Designing a minibinder against a ClpS core domain protein

The target is an adaptor protein ClpS core domain-containing protein from unclassified Lentisphaerota.

Target sequence: MAMPQPDSTHKTDTVTRKELNPICQVVLFNDEANSMEYVVLCLMQVFGHNLSIAAKIMYEAHHRGRAIAEVEDESPANHHLNQLHTHGLNACVERI

Starting binder sequence: GIVKSKKMLKRFLRAVAKAEKLVEKETGKKPELFEIEFSEDINMVIFEVNGDYYVYFFDDEILENDSIDENAEYYIFSKEEVEKIIKENR

Predicted complex (target, then binder):
Amino acid sequence: MAMPQPDSTHKTDTVTRKELNPICQVVLFNDEANSMEYVVLCLMQVFGHNLSIAAKIMYEAHHRGRAIAEVEDESPANHHLNQLHTHGLNACVERI
Amino acid sequence: GIVKSKKMLKRFLRAVAKAEKLVEKETGKKPELFEIEFSEDINMVIFEVNGDYYVYFFDDEILENDSIDENAEYYIFSKEEVEKIIKENR
Repeated sequence: MAMPQPDSTHKTDTVTRKELNPICQVVLFNDEANSMEYVVLCLMQVFGHNLSIAAKIMYEAHHRGRAIAEVEDESPANHHLNQLHTHGLNACVERI
Repeated sequence: GIVKSKKMLKRFLRAVAKAEKLVEKETGKKPELFEIEFSEDINMVIFEVNGDYYVYFFDDEILENDSIDENAEYYIFSKEEVEKIIKENR
């Protein structure tokens, strides 16, 4: 009588893919040095966000100290982080 | 019609910032941004505080003259009312 092996390792594949292609968030921090309009325009340019989305991100950072500007793979996240830094904005990338 | 330029967008966003500060001053709380539009048809921002919705309209002449002040016209609506207004303008 053969006992069934508990061979349900379906999560193994999922974990491996997460480590190879980490999903990140680009975080914008509150900015007292730059004007609100400059920040909104930067978000539109860097991420291609429309006015509504860019304004909501900026005002959330203003209210709560930080806001998620985008959720994306690590490589594009770091690219956009560098663009934000070039524009003089405070930001970071966090793995989810 | 008036050309929507980057200069006019900057003036609009400055007007929005002034409106936000006026709502904060009146209510004592930082408002949430509910809706914002800058188009050939309408320049508008809606802020929310405690279920009240503060609606500001900025015509192009006001923006061209950079003349937003404490007397800027606004309306206070409920969520249901602003959702109806937004639906009717789309």

Every structure and binding effect described here is computed by a prediction model, not measured in a laboratory.

1. The starting binder is the current lead. In its first helix, Lys10 touches target Leu41 and Leu13 meets target Glu37 and Val40, while loop residue Lys30 rests against target His63. How is binding affected by K10N, L13Y and K30R? Prediction: Very negatively. No reliable bound arrangement emerges, and this round cannot separate the three replacements. They are dropped, since only improvements carry forward.

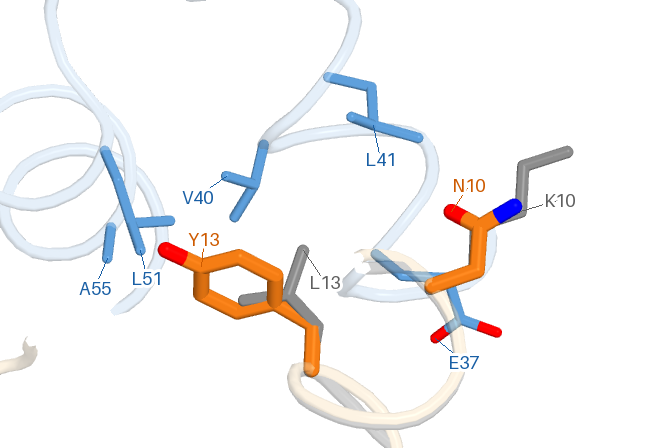
L13Y and K10N overlaid on the earlier pose near target Glu37, Val40 and Leu41, with old side chains gray, new ones orange and target residues blue. In every panel, a dashed line is a polar contact in that particular model; the description keeps to bonds found in a majority of the models.

2. Binder Phe12 grazes target Leu51, and Leu33, on the binder's first strand, lies against target Ala55, Lys56 and Tyr59. Should F12Y with L33W be avoided? Prediction: Yes, binding drops sharply. The binder's placement becomes uncertain. Tryptophan may be too bulky here, though the added tyrosine hydroxyl could also contribute.

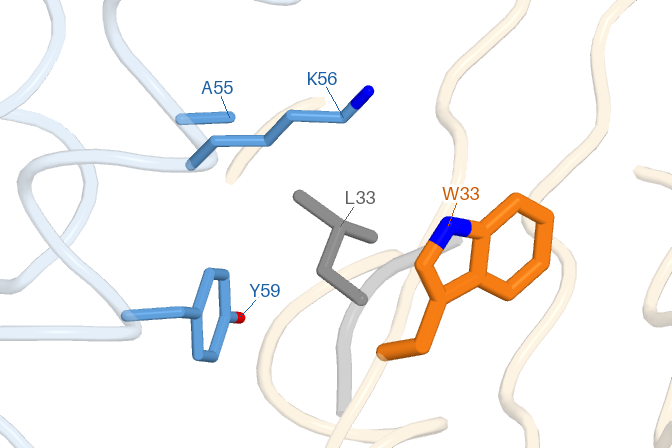
L33W overlaid on the earlier pose beside target Ala55, Lys56 and Tyr59.

3. Binder Leu13 contacts target Glu37 and Val40. Would L13Y alone strengthen the binder's grip? Prediction: No, it greatly weakens it. This single replacement is enough to leave no convincing complex, suggesting that the site cannot accommodate a large ring with a polar tip.

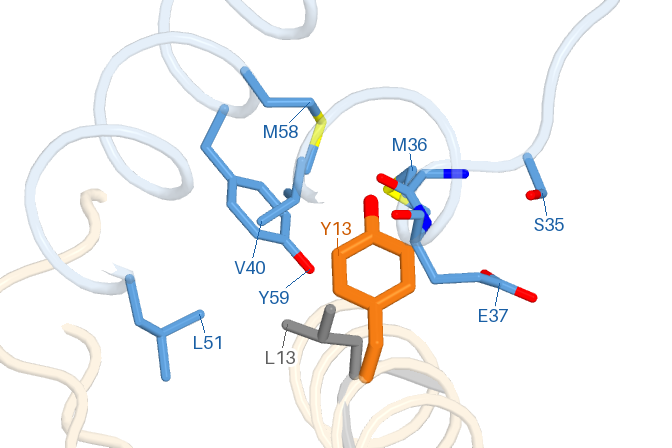
L13Y overlaid on the earlier pose among target Met36, Glu37, Val40 and Met58.

4. Binder Leu13 meets target Glu37 and Val40, Val16 touches target Tyr59, and Phe34 brushes target Lys56. Are L13I, V16I and F34N likely to harm binding? Prediction: Yes, severely. The binder finds no dependable position. Altered helix packing or a less stable strand could be responsible.

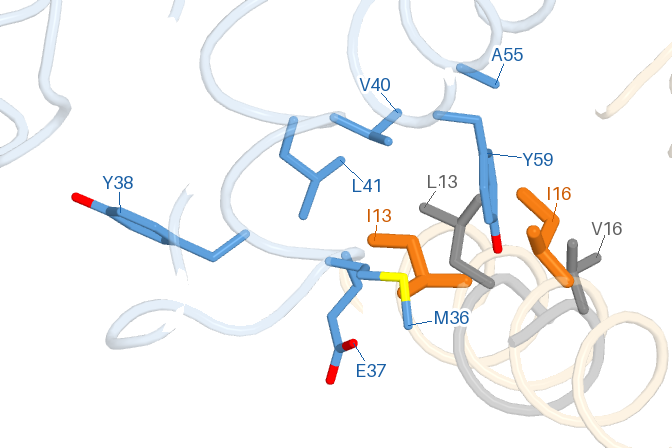
L13I and V16I overlaid on the earlier pose near target Glu37, Val40 and Tyr59.

5. Binder Glu20 leans on target Tyr59, and Glu32 forms a salt bridge with target Arg64. Which better describes the E20N and E32D variant, stronger than the current lead or weaker? Prediction: Weaker. Yet Asp32 keeps the bridge, and Asn20 hydrogen-bonds to target Tyr59 and touches target His63, so the contacts do not explain the loss.

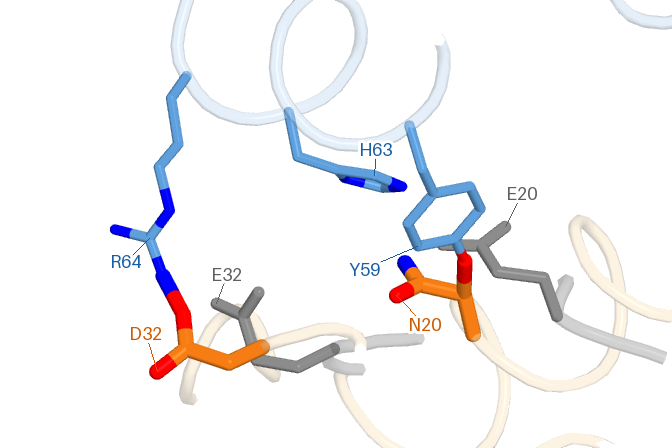
E20N and E32D with target Tyr59, His63 and Arg64.

6. Binder Leu9 sits against target Leu41 and Leu51, one helical turn from Leu13 on target Glu37 and Val40. What is the call on L9M with L13I: keep, cut or indifferent? Prediction: Cut; binding worsens. Met9 moves to target Met44, while Ile13 and Phe12 pick up target Leu51. Both replacements remain hydrophobic, so shape probably matters.

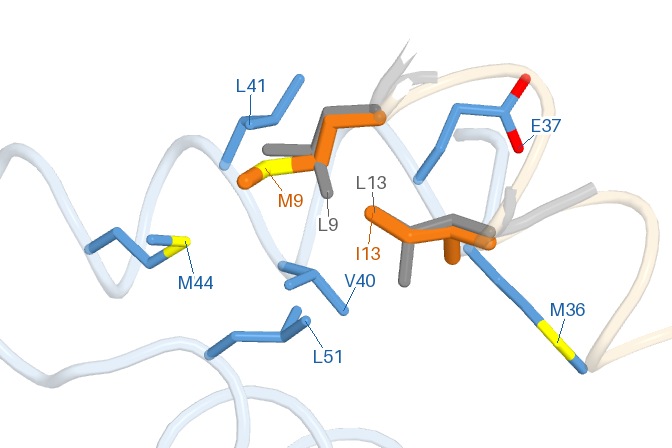
L13I and L9M with target Val40, Leu41, Met44 and Leu51.

7. Phe38, on the binder's first strand, only skims target Leu51. How is binding affected by F38L? Prediction: Positively. Leu38 settles against target Leu51 and makes a backbone hydrogen bond to target Ser52. The binder shifts, with Lys6 and Leu9 gaining target Glu37 as Leu9 and Lys10 leave target Leu41. The smaller side chain probably lets the strand sit closer. F38L joins the current lead.

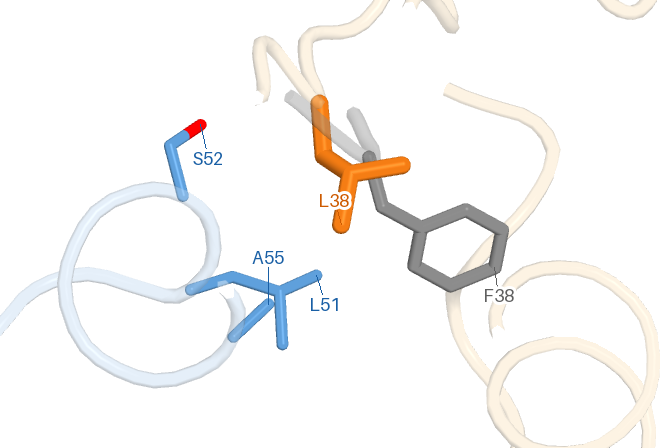
F38L with target Leu51, Ser52 and Ala55, the old binder overlaid on the new pose.

8. Binder Glu35, on the same strand, forms a salt bridge with target Lys56. Should E35Q be avoided? Prediction: Yes, binding drops. Gln35 hardly reaches the lysine. Glutamine is similar in size but neutral, so the missing charge is the likely cause.

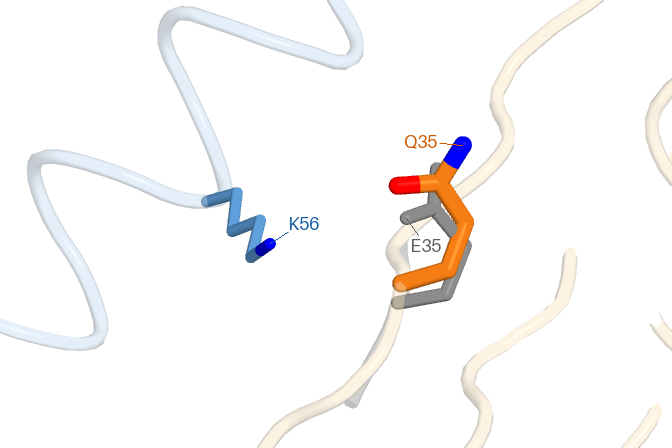
E35Q beside target Lys56.

9. Binder Leu9 now contacts target Glu37, Val40 and Leu51. Would L9Y strengthen the grip? Prediction: No, it weakens it greatly. Tyr9 lies against target Leu41, Met44 and Leu51, and the binder shifts, separating Leu13 from target Met58 and breaking Glu20's hydrogen bond to target Tyr59. The ring seems to push the helix out of place.

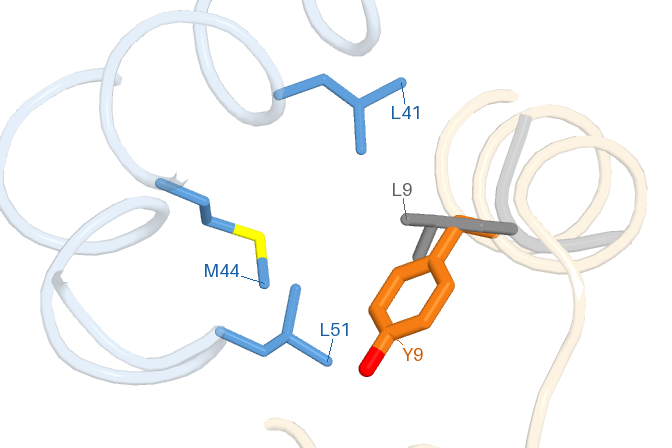
L9Y with target Leu41, Met44 and Leu51, the old binder overlaid on the new pose.

10. Binder strand residue Ile36 rests on target Ala55 and Lys56. Is I36L likely to be harmful? Prediction: Yes, very harmful. Leu36 touches target Ser52 and Ala55 instead, and binder Lys6 loses target Glu37. Isoleucine branches next to the backbone, which may suit both the strand and this surface.

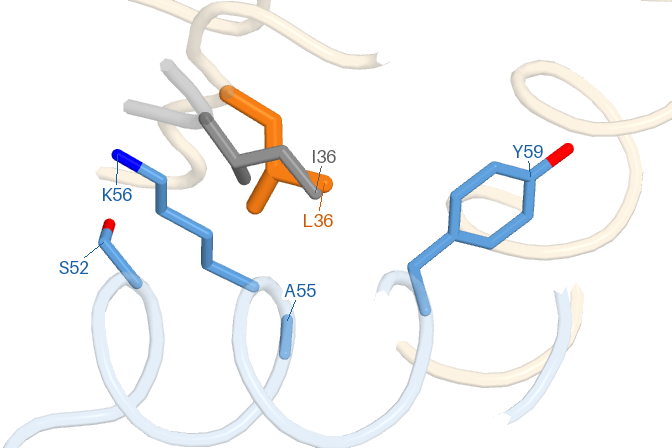
I36L with target Ser52, Ala55, Lys56 and Tyr59.

11. Binder Lys6 touches target Glu37 and Leu41, Glu32 pairs with target Arg64, and Leu38 engages target Leu51 and Ser52. Do K6Q, E32P and L38R make a stronger binder or a weaker one? Prediction: A much weaker one. Gln6 retains only target Leu41, Pro32 cannot form the salt bridge, and Arg38 has no lasting contact. The losses plausibly add up.

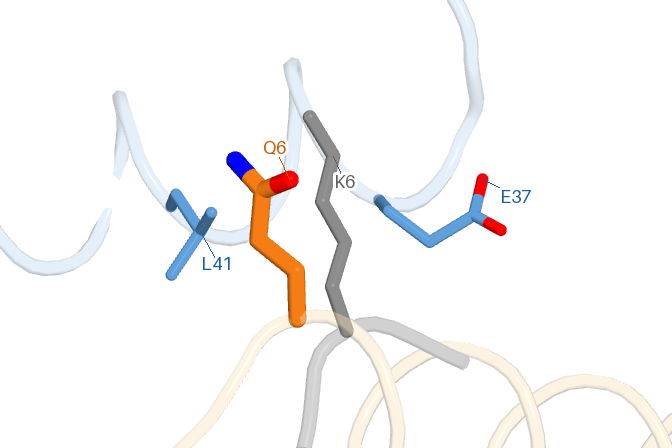
K6Q with target Glu37 and Leu41.

12. Binder Lys10 meets target Glu37, Leu13 nestles against target Met36 and Met58, and Leu33 covers target Lys56 and Tyr59. Are K10L, L13K and L33M a set to keep, cut or view indifferently? Prediction: Cut; binding worsens drastically. No trustworthy complex forms. Burying lysine's charge between methionines is a likely cause, though it is not tested alone.

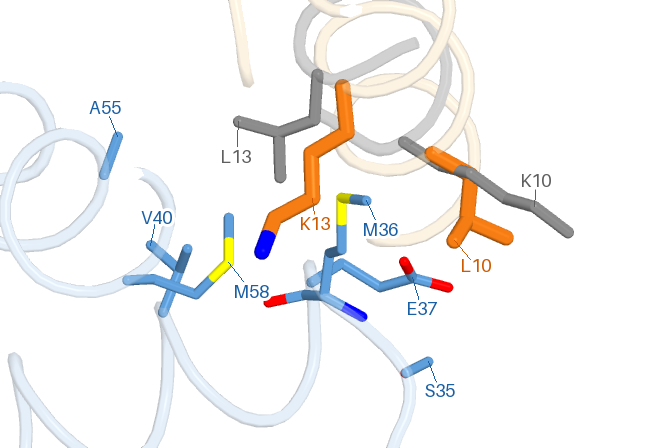
L13K and K10L overlaid on the earlier pose near target Met36, Glu37 and Met58.

13. Binder Glu32 pairs with target Arg64. How is binding affected by E32T? Prediction: Negatively. Thr32 makes only glancing contact with the arginine, probably because it lacks both glutamate's reach and its charge.

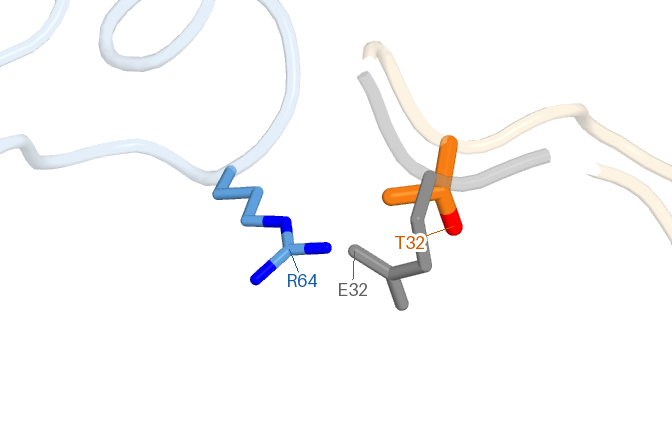
E32T beside target Arg64.

14. Binder Ala17 grazes target Tyr59 and His63, while the binder's own Glu37 brushes target Ser52. Should A17E with E37L be avoided? Prediction: No, the pair boosts binding. Glu17 reaches from the helix to target Met36, Tyr59 and His63, hydrogen-bonding to the histidine, whereas Leu37 stays peripheral. The new contacts may explain the gain, but neither replacement is isolated. Both enter the current lead.

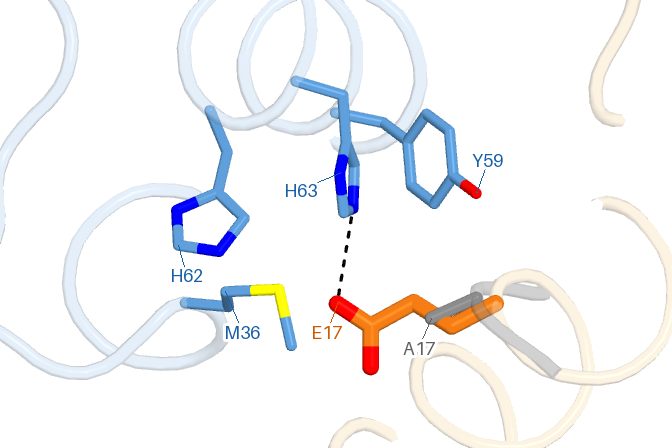
A17E with target Met36, Tyr59, His62 and His63.

15. Binder Glu20 hydrogen-bonds to target Tyr59, and loop residue Pro31 makes a backbone hydrogen bond to target Arg64. Would E20P with P31V strengthen the grip? Prediction: No, it becomes far weaker. Both bonds vanish, although Pro20 still touches the tyrosine. Proline may also distort the helix.

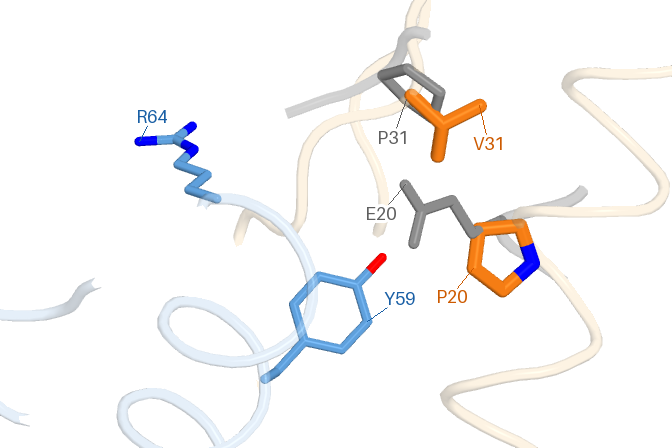
E20P and P31V with target Tyr59 and Arg64.

16. Binder Leu33 spans target Lys56 and Tyr59. Is L33V likely to harm binding? Prediction: Yes, likely harmful. Val33 gains a backbone hydrogen bond to target His63 but leaves target Lys56, and binder Glu17 loses target Met36 and Tyr59. Valine appears too short to fill the site.

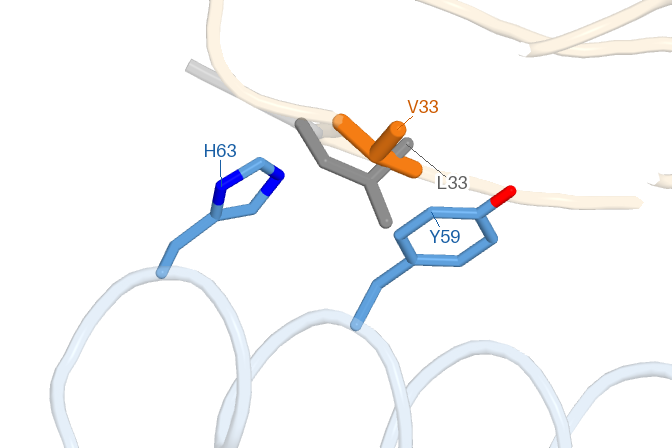
L33V with target Tyr59 and His63, the old binder overlaid on the new pose.

17. Along the binder strand, Leu33 touches target Lys56 and Tyr59, Ile36 meets target Ala55 and Lys56, and Leu38 engages target Leu51 and Ser52. Is the L33M, I36L and L38M variant stronger than the current lead, or weaker? Prediction: Weaker. The methionines keep their packing partners, but the backbone bond to target Ser52 passes to Leu36, which loses target Lys56. Round 10 makes I36L a suspect, though the drop here is smaller.

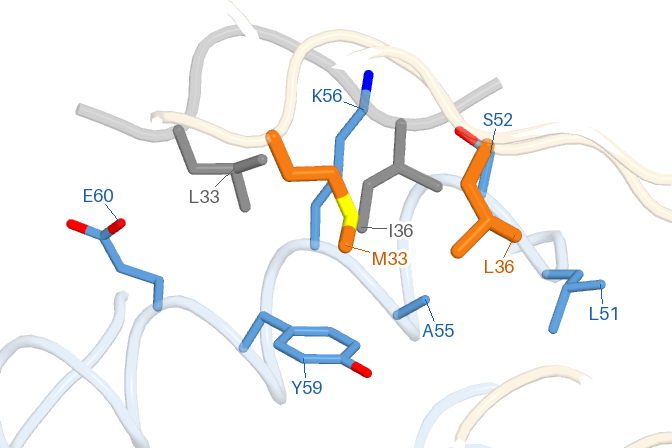
I36L and L33M with target Ser52, Ala55, Lys56 and Tyr59.

18. In the binder helix, Lys10 touches target Glu37, Val16 touches target Tyr59, and Leu22 has no consistent target contact. What is the call on K10R, V16A and L22I: keep, cut or indifferent? Prediction: Keep; binding improves. Arg10 retains its partner and Ile22 still has none. Ala16 adds a backbone hydrogen bond to target Tyr59, which binder Ile36 and Phe47 now also reach. Alanine may make room for the ring, but the credit cannot be divided. All three join the current lead.

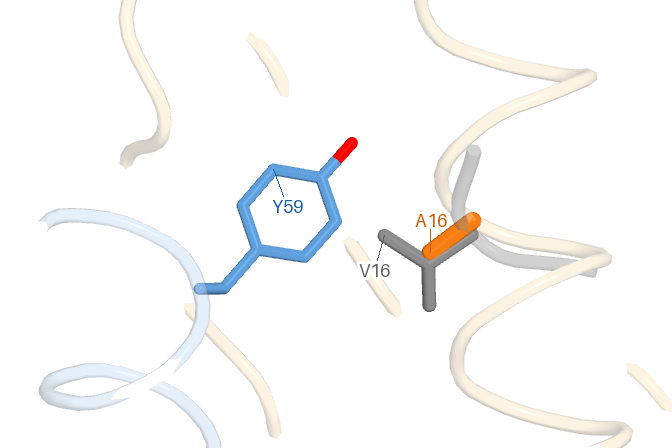
V16A beside target Tyr59.

19. Binder Glu20 now bonds to both target Tyr59 and Arg64, and Leu33 contacts target Lys56, Tyr59 and Glu60. How is binding affected by E20H with L33V? Prediction: Negatively. His20 touches target Tyr59 and His63 without the former hydrogen bond or salt bridge, and Val33 keeps only the tyrosine. Lost charge and reach probably both contribute.

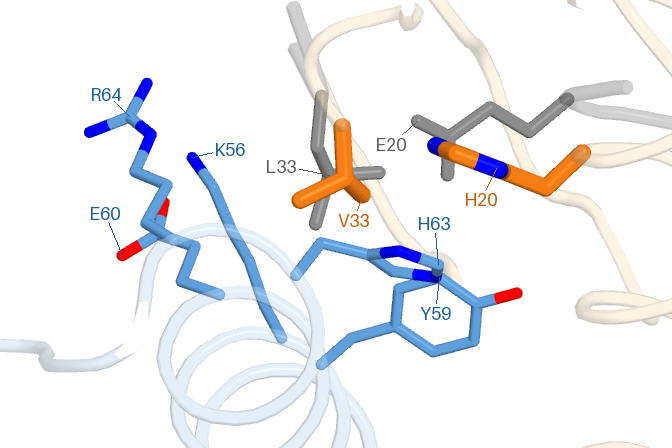
L33V and E20H with target Lys56, Tyr59, Glu60, His63 and Arg64.

The best design comes from round 18 and carries K10R, V16A, A17E, L22I, E37L and F38L. It is predicted to bind far better than the start, with a confidently modelled interface.

Final binder sequence: GIVKSKKMLRRFLRAAEKAEKIVEKETGKKPELFEILLSEDINMVIFEVNGDYYVYFFDDEILENDSIDENAEYYIFSKEEVEKIIKENR

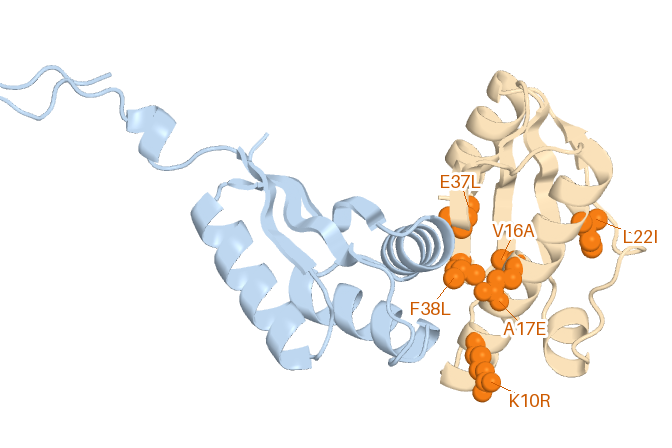
The final complex, with the target pale blue, the binder pale orange and side chains that differ from the start as orange spheres.

On the binder helix, the predictions favor leucines at 9 and 13, covering the hydrophobic patch of target Met36, Val40, Leu51 and Met58. On the strand, they favor Leu33, Ile36 and Leu38 along the target helix from Leu51 to Glu60. Around target Tyr59 and His63, they favor a small residue at binder position 16 and glutamate at 17, although each arrives with other replacements.

The modelled target also wants acidic partners for its basic residues: binder Glu35 for target Lys56, and binder Glu20 for target Arg64, with a hydrogen bond to target Tyr59 besides. Binder Glu32, which pairs with that arginine in earlier leads, is worth retaining too.

The predictions argue against tyrosine at binder positions 9 or 13, valine at 33, leucine at 36 and removing the charge at 32 or 35. Combined replacements also cast suspicion on lysine at 13, proline at 20, tryptophan at 33 and arginine at 38. At the hydrophobic positions, exact shape appears to matter, since even a swap between isomers can carry a large predicted cost.